# A helical minibinder against ribosome-binding factor A

The surface covered by the binder ran from a helix and its adjoining loop, across the strands of a sheet, to a helix near the C-terminus. It belonged to ribosome-binding factor A from Candidatus Coatesbacteria, possibly a single domain of the protein. The binder was a two-helix minibinder of 64 residues.

Target sequence: MTEEDALRIRKIESLIQDEVSMILETKISDEKIGMVTITRVKMTKDLKFANVYFTALGSEEERESSLKALTRASSRIQRFLGDNIRLKYTPVLRFFRDKGAESGFRVINILNDLRRKGRL

Starting binder: ESLREILERTRNILEKALIRAKRRAEHHPEIASRYERYISILEQEIRTVEDLLRELDEAEEESQ

Predicted structure:
């Protein structure tokens, strides 16, 4: 894979991230999805799938509920995506919780709890 | 990944979430009051991260 090919793929991933975020902001009113933030997109090498990572503030249960709702809506989101972008193939969307982002929030919560208890 | 890198990455995520929450509130005025609470939570979380970054800077200066 050339550097130019890698740059093109990263540009597509950024485009999909922006478009999926806009679709969720403007076209989808399903409250079960909740308040999610798309954090990154990773295309498969064959470009047929886009792995879309998200995070949300809230409990473990709320995050799992968002995942299920996004997964149920994935075909509808894909159709809006296909209408908005000019790729030869619109990738199938697969949604994942961004565990790295979730770990960051947990670290912050632990540190802030210690600050409030005077242990920092 | 260092503690500073975790805090900076998380601040960036929160800032992006804040921008999107404000935009979503503009597009869905019928539920905008619910977004107002979420926006307030995001702003508080950003302040918390910024406070922690400041404390990390102070601790590093003391150890130098």
């Amino acid at each position: 894979m050339t550097e130019e090919d890698a740059l093109r793929i990263r540009k597509i991933e950024s485009l999909i991230q922006d478009e999926v975020s806009m679709i969720l902001e403007t076209k989808i009113s399903d409250e079960k999805i909740g308040m999610v933030t798309i954090t990154r997109v990773k295309m498969t090498k064959d470009l047929k799938f886009a792995n879309v990572y998200f995070t949300a503030l809230g409990s473990e249960e709320e995050r799992e509920s968002s995942l299920k709702a996004l997964t149920r809506a994935s075909s509808r989101i894909q159709r809006f995506l296909g209408d908005n972008i000019r790729l030869k193939y619109t990738p199938v969307l697969r949604f994942f919780r961004d565990k790295g982002a979730e770990s960051g929030f947990r670290v912050i919560n632990i540190l802030n709890d210690l600050r409030r208890k005077g242990r920092l | 990944e260092s503690l500073r890198e975790i805090l900076e990455r998380t601040r960036n995520i929160l800032e992006k979430a804040l921008i999107r929450a404000k935009r979503r509130a503009e597009h869905h005025p019928e539920i905008a009051s619910r977004y107002e609470r979420y926006i307030s939570i995001l702003e508080q979380e950003i302040r918390t991260v910024e406070d922690l970054l400041r404390e990390l800077d102070e601790a590093e200066e003391e150890s130098q």

Every structure and binding verdict here came from computation rather than experiment. Each candidate was made by editing the baseline, the best design up to that point, and was compared with it.

## L3M and I13V

In the binder's first helix, Leu3 rested against target Leu111, and Ile13 against target Thr39 and Ala101. The predicted verdict on these edits was destabilizing for binding. The candidate could not be placed reliably on the target. Valine may have been too short to fill the space at position 13, but L3M could also have contributed.

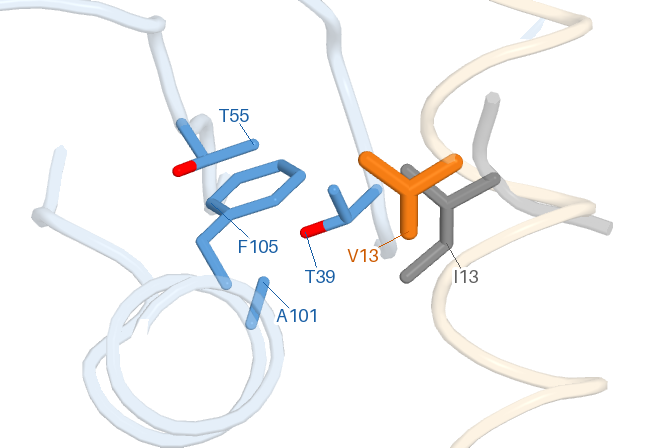
I13V with target Thr39, Thr55, Ala101 and Phe105; in the close-ups, old side chains are gray, new ones orange and target residues blue. Dashes in these pictures mark polar contacts in a single prediction; the text goes by what most predictions agree on, which may be fewer bonds.

## A17Q and I31R

Binder Ala17, in the first helix, grazed target Thr37, while Ile31, in the connecting loop, had no lasting partner. As a variant of the baseline, this candidate was a weaker predicted binder. Gln17 lay against target Thr37, and Arg31 hydrogen-bonded to the backbone of target Glu25. These added contacts did not explain the decline.

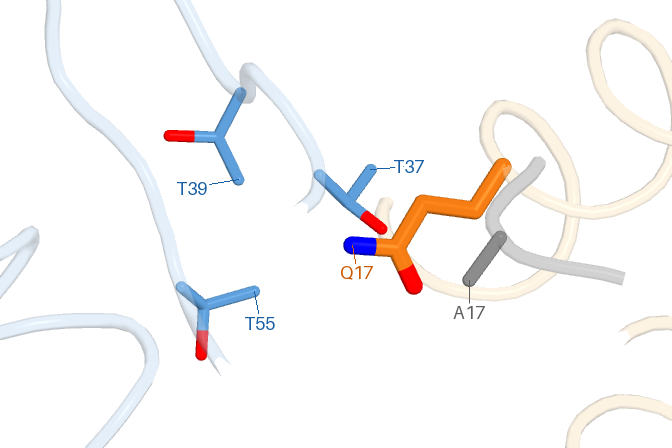
A17Q with target Thr37, Thr39 and Thr55.

## L3M, R9F, T10D and V49A

Binder Leu3 touched target Leu111, and Arg9 hydrogen-bonded to the backbone of target Gly100. Binder Thr10 met target Phe105 and Ile108, the latter shared with Val49 of the second helix. Once these edits were introduced, the predicted interaction weakened sharply. No dependable binding mode emerged. Placing a carboxylate beside nonpolar side chains while trimming position 49 was plausibly costly.

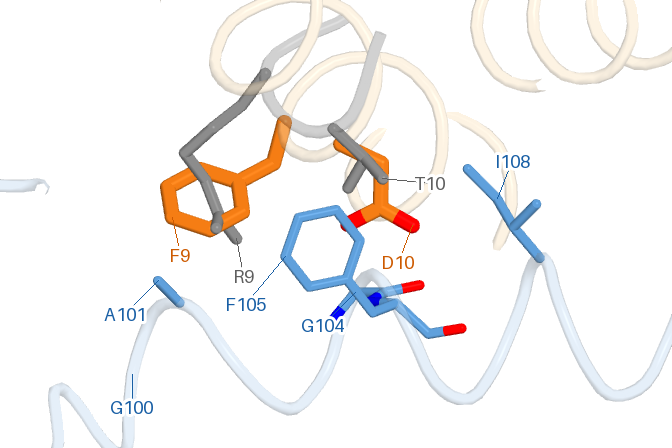
T10D and R9F with target Gly100, Ala101, Gly104, Phe105 and Ile108.

## T10Q and R20I

Along the first helix, binder Thr10 lay against target Phe105 and Ile108, and Arg20 against target Glu25. Following these edits, the binder was predicted to bind more strongly, and the candidate became the baseline.

Gln10 kept the threonine's partners, reached target Gly104 and hydrogen-bonded to the backbone of target Ala101. Ile20 still touched target Glu25, and binder Ile13 gained target Phe105. Glutamine probably suited this spot because its methylenes could cover nonpolar surface while its uncharged amide reached the backbone, although neither edit was tried alone.

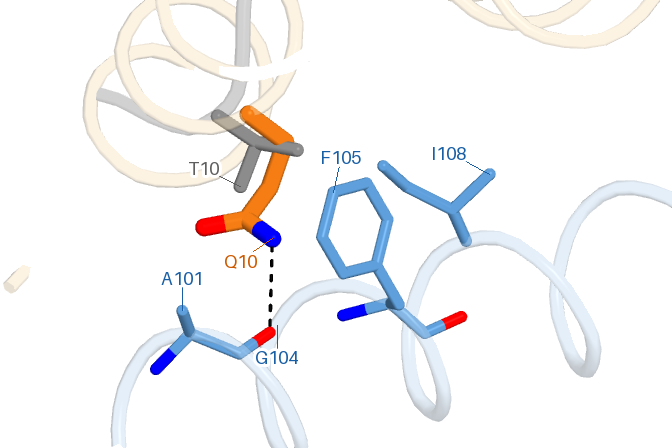
T10Q with target Ala101, Gly104, Phe105 and Ile108.

## R34L

Arg34, in the binder's second helix, formed a salt bridge with target Glu31. The computed verdict on replacing it with leucine was stabilizing for binding, and R34L was carried forward.

Leu34 made no persistent contact with the target. Elsewhere, binder Ile20 reached target Met35, and binder Arg24 gained a hydrogen bond to the backbone of target Leu24. The benefit may therefore have been indirect, through a better-seated first helix. An exposed salt bridge often contributes little, since water already satisfies both charges.

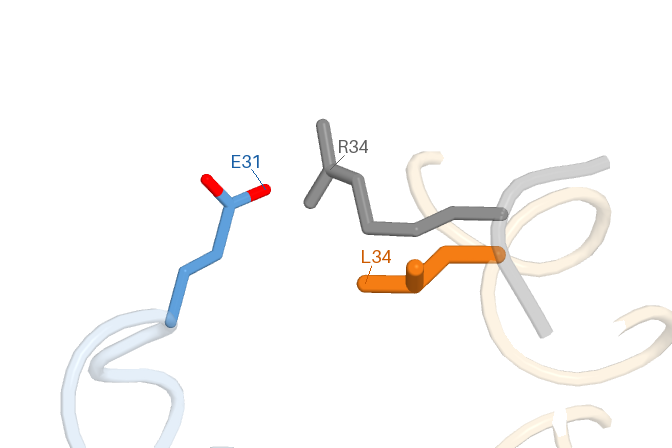
R34L with target Glu31.

## H28F, I31L, Y38Q and D51S

In the binder's loop, His28 hydrogen-bonded to the backbone of target Glu25, and Ile31 touched target Glu31. In the second helix, Tyr38 covered target Met35 and Leu57, and Asp51 paired with target Arg115. This variant of the baseline was a stronger predicted binder, and all four edits were kept.

Phe28 spread across target Thr26, Lys27, Ile28 and Ser29, with Leu31 also meeting Ser29. Gln38 retained target Met35, and Ser51 hydrogen-bonded to target Arg115. Binder Ile6 gained target Val107, and Ile13 gained side-chain contact and a backbone hydrogen bond with target Thr37. Binder Gln10 lost target Phe105, while Ile20 and Ala21 lost target Met35. The ring's broad coverage of the target loop offered an attractive explanation, but the credit belonged to the group.

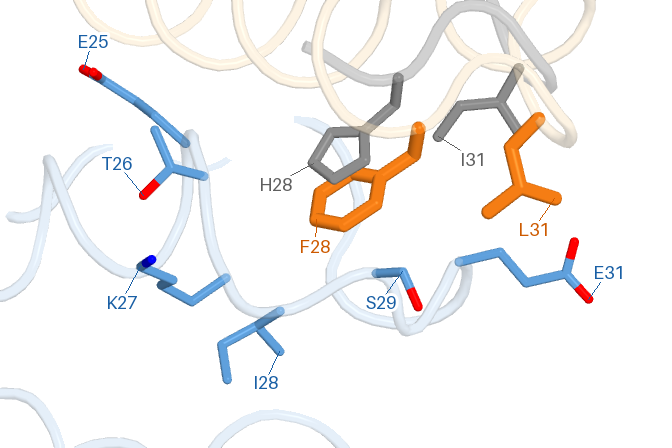
H28F and I31L with target Glu25, Thr26, Lys27, Ile28, Ser29 and Glu31.

## I13W, I20R, L34H and Q38T

Binder Ile13 now nestled among target Thr37, Thr39, Thr55 and Phe105. Binder Ile20, Leu34 and Gln38 touched target Glu25, Glu31 and Met35, respectively. With these edits in place, the modelled interaction weakened greatly. The binder's position became uncertain. Tryptophan may have overfilled the enclosed site at position 13, though the other edits clouded that reading.

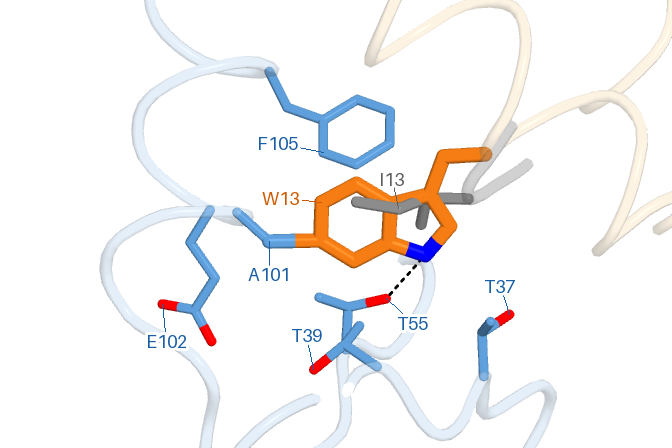
I13W with target Thr37, Thr39, Thr55, Ala101, Glu102 and Phe105.

## L14K, I20M, Y35W and E45R

Binder Leu14 touched target Phe105, and Ile20 target Glu25. In the second helix, Tyr35 hydrogen-bonded to the backbone of target Ser29, and Glu45 lay against target Leu57. Following these edits, the binder was expected to bind far more weakly. No trustworthy complex was obtained. Likely liabilities included positive charges beside nonpolar residues and the loss of the tyrosine hydroxyl.

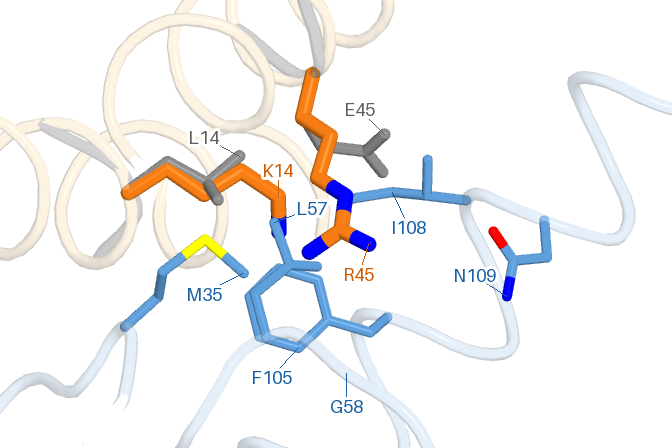
E45R and L14K, laid onto the earlier design's pose, with target Met35, Leu57, Gly58, Phe105, Ile108 and Asn109.

## Q10Y, L14F, R23K and L42W

Binder Gln10 hydrogen-bonded to target Ala101 and touched Gly104 and Ile108. Binder Leu14 met target Phe105, Arg23 formed a salt bridge with target Glu25, and Leu42 rested on target Met35. The predicted verdict was strongly destabilizing for binding. The candidate found no convincing placement, perhaps because the new aromatic rings crowded a closely fitted face.

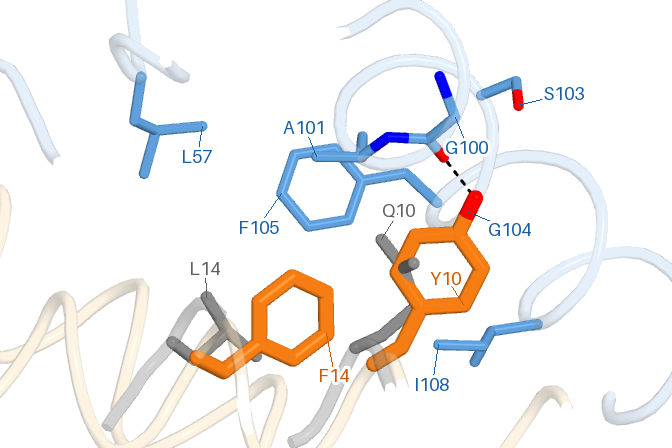
Q10Y and L14F with target Leu57, Gly100, Ala101, Ser103, Gly104, Phe105 and Ile108.

## E45V

Glu45, midway along the binder's second helix, leaned on target Leu57. As a variant of the baseline, E45V was predicted to be about equally effective and was not adopted. Val45 only brushed that leucine, suggesting that neither the carboxylate nor close contact was essential here.

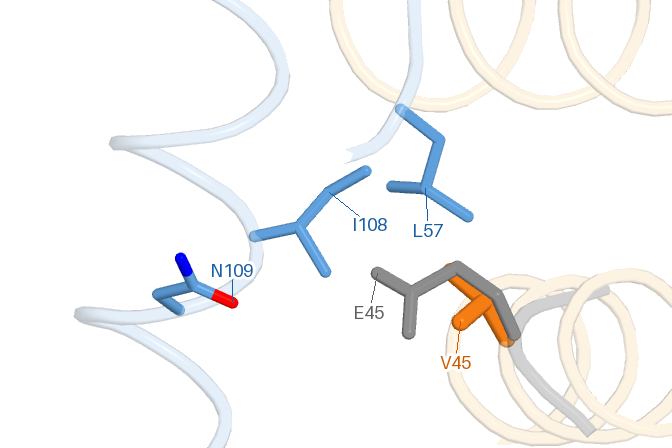
E45V with target Leu57, Ile108 and Asn109.

## L14R and L52K

Binder Leu14 contacted target Phe105, and Leu52, late in the second helix, contacted target Leu111 and Arg115. Once both became basic residues, the predicted interaction weakened markedly.

Arg14 shifted to target Leu57 and Ile108, and Lys52 kept only target Leu111. Binder Leu3 lost target Leu111 and Ile13 lost target Thr37. New contacts, including a hydrogen bond from binder Glu45 to target Asn112, did not compensate. Stripping water from charges on nonpolar surface was a likely cost, and Lys52 may also have been repelled by target Arg115.

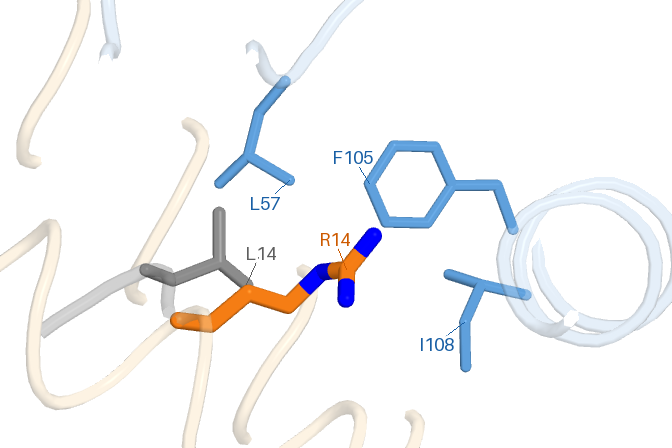
L14R with target Leu57, Phe105 and Ile108.

## R23H

Arg23, late in the binder's first helix, lay along target Glu25 and formed a salt bridge with it. Following R23H, the binder was modelled to bind about as strongly as before, and the baseline stood. His23 stayed against the glutamate and hydrogen-bonded to it, apparently an adequate substitute for the charge pair.

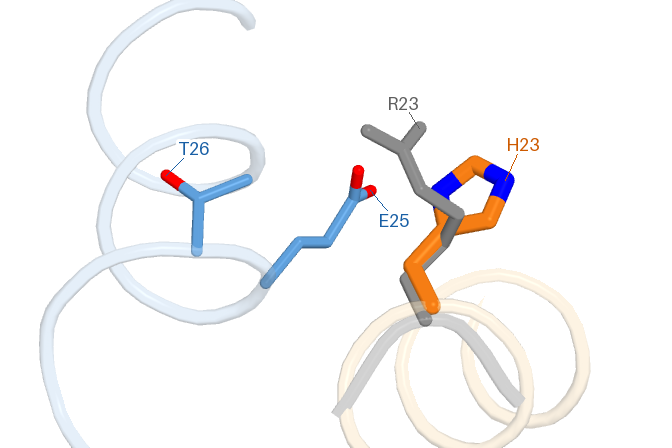
R23H with target Glu25 and Thr26.

## T48Q

Thr48, in the binder's second helix, touched target Asn112. The computed verdict on this edit was neutral for binding, and threonine stayed. Gln48 merely skimmed target Asn112 and Arg115, which suggested that the original contact mattered little.

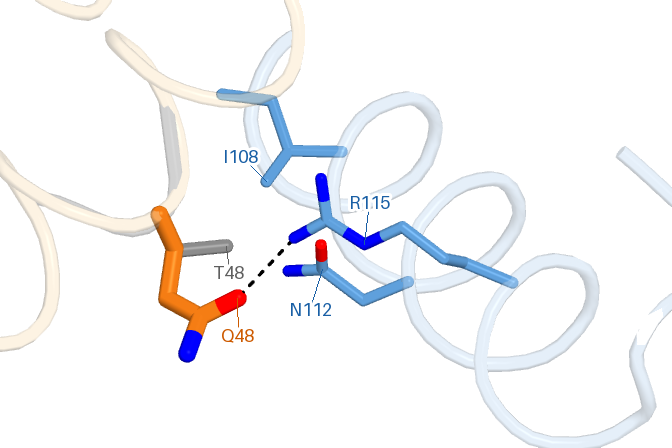
T48Q with target Ile108, Asn112 and Arg115.

## I6Q, I13Q, I20Y and E55Q

Binder Ile6 touched target Val107, Ile13 occupied its site between the target's sheet and Phe105, and Ile20 met target Glu25. Binder Glu55 formed a salt bridge with target Arg115. This variant of the baseline was a much weaker predicted binder.

Tyr20 reached target Leu24, Glu25, Met35 and Val36 and hydrogen-bonded to the backbone of Gly34. However, Gln6 and Gln13 kept only faint contacts, and Gln55 disengaged. Binder Gln10 and Ala17 lost their hydrogen bonds to target Ala101 and Thr37. Loosening of the first helix seemingly outweighed anything the tyrosine offered.

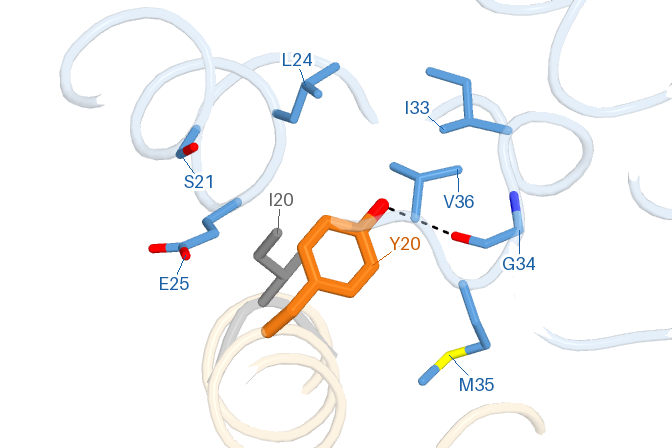
I20Y with target Ser21, Leu24, Glu25, Ile33, Gly34, Met35 and Val36.

## F28M and L42F

Binder Phe28 covered the target from Thr26 to Ser29, and Leu42 touched target Met35. Once these edits were made, the computed interaction weakened substantially.

Met28 only grazed target Ser29, while Phe42 added target Leu57. Binder Ile6 moved from target Val107 to Gly104, Gln10 regained target Phe105, and Ile13 and Ala17 lost their backbone hydrogen bonds to target Thr37. Flexible methionine probably could not replace the flat ring, though the bulkier Phe42 might also have displaced the binder.

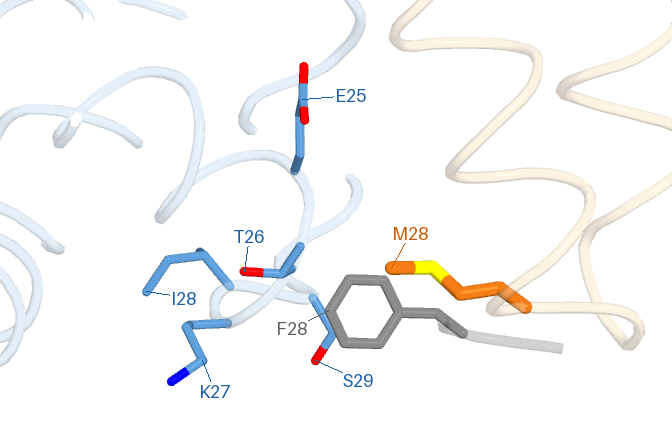
F28M with target Glu25, Thr26, Lys27, Ile28 and Ser29.

## L52F

Binder Leu52 sat against target Leu111 and Arg115. Following L52F, the binder was expected to bind about as well as before, so leucine was retained. Phe52 added target Asn112 and Leu120, with small gains along the first helix, but binder Leu3 lost target Leu111 and Thr48 lost target Asn112. The ring appeared largely to take over surface from its neighbours.

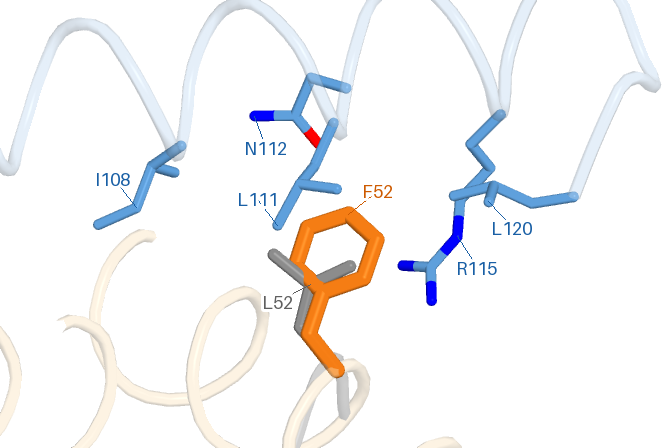
L52F with target Ile108, Leu111, Asn112, Arg115 and Leu120.

## E55L

Glu55, toward the end of the binder's second helix, paired with target Arg115. The predicted verdict on leucine here was neutral for binding, leaving the baseline unchanged. Leu55 lay against the arginine, and binder Ser51 lost its hydrogen bond to it. Binder Leu52 gained target Ile108, and Arg24 bonded to the backbone of target Ser29. These gains may have offset the lost salt bridge.

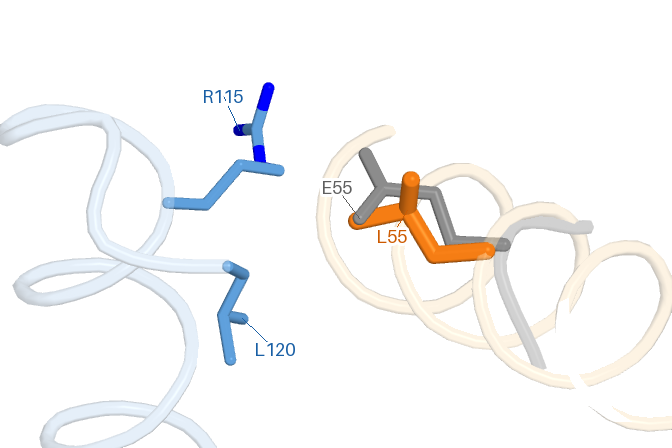
E55L with target Arg115 and Leu120.

## R23H and L52F

Binder Arg23 paired with target Glu25, and Leu52 touched target Leu111 and Arg115. As a variant of the baseline, the combination was an equally effective predicted binder and was set aside. His23 and Phe52 repeated the contacts each had made alone, and binder Leu3 and Thr48 again lost theirs. The distant edits seemed to act independently.

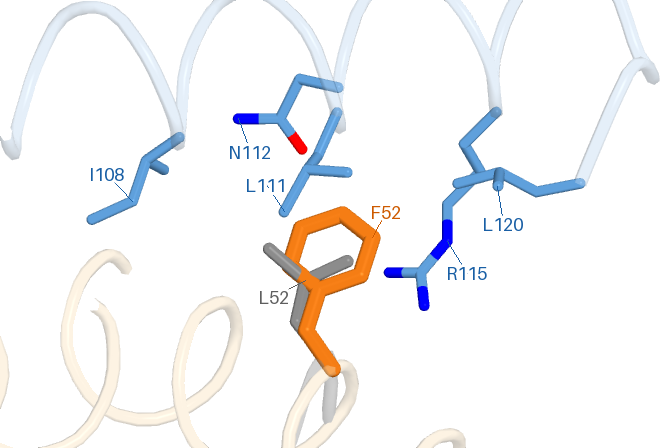
L52F with target Ile108, Leu111, Asn112, Arg115 and Leu120.

## E1M, E45T, L52F and E55L

Binder Glu1 had no regular partner, Glu45 touched target Leu57, Leu52 met target Leu111 and Arg115, and Glu55 paired with that arginine. Once these edits were introduced, the modelled interaction persisted essentially unaltered, and none was kept.

Met1 remained free, Thr45 touched target Leu57, and Leu55 only brushed target Arg115. Phe52 again added target Asn112 and Leu120 as binder Leu3 and Thr48 lost contact. Extra nonpolar surface at the binder's ends apparently brought no net benefit.

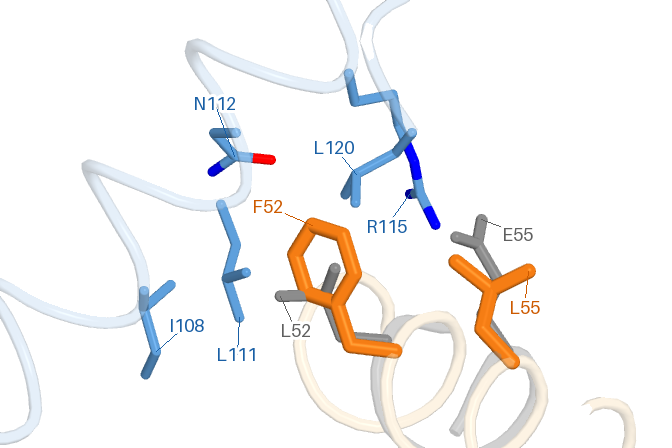
L52F and E55L with target Ile108, Leu111, Asn112, Arg115 and Leu120.

## The final design

The best design carried T10Q, R20I, H28F, I31L, R34L, Y38Q and D51S. It was predicted to bind far better than the starting design, with a confidently modelled interface.

Final binder: ESLREILERQRNILEKALIIAKRRAEHFPELASLYERQISILEQEIRTVESLLRELDEAEEESQ

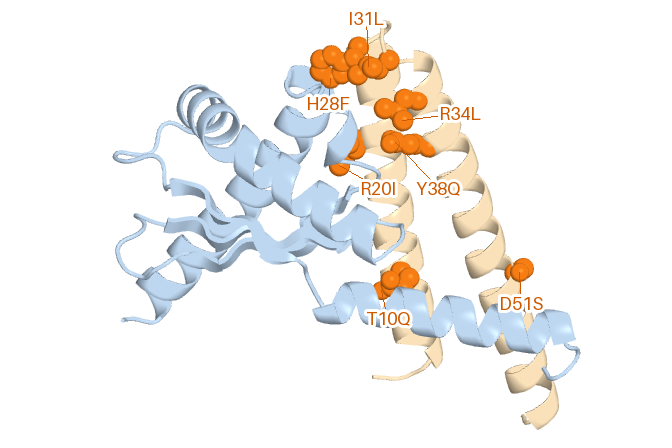
The whole final complex, with the target pale blue, the binder pale orange and the side chains that differ from the start as orange spheres.

## What the target wanted from a binder

The predictions favored a closely fitted first helix. At binder position 10, they preferred glutamine, which reached the backbone of target Ala101. At 13 and 14, they preferred medium-sized aliphatic side chains, isoleucine between the target's sheet and Phe105 and leucine beside that ring. Around the target loop, they favored binder Ile20 by target Glu25, a flat Phe28 over target Thr26 to Ser29, and leucines at 31 and 34. Binder Arg24 and Tyr35 supplied hydrogen bonds to the target backbone, while Gln38 and Leu42 covered target Met35. Apart from R34L, these preferences rested on grouped edits or modelled contacts.

Other binder positions were more forgiving. Position 23 accepted histidine, 45 valine or threonine, 48 glutamine, 52 phenylalanine and 55 leucine, and the salt bridges with target Glu25, Glu31 and Arg115 were each dispensable.

The predictions argued against charges facing the nonpolar patch of target Phe105, Ile108 and Leu111, against large rings at binder positions 10, 13, 14 and 42, and against a smaller or polar residue at 13. They rewarded preserving the fit across the whole surface more consistently than adding contacts at any one spot.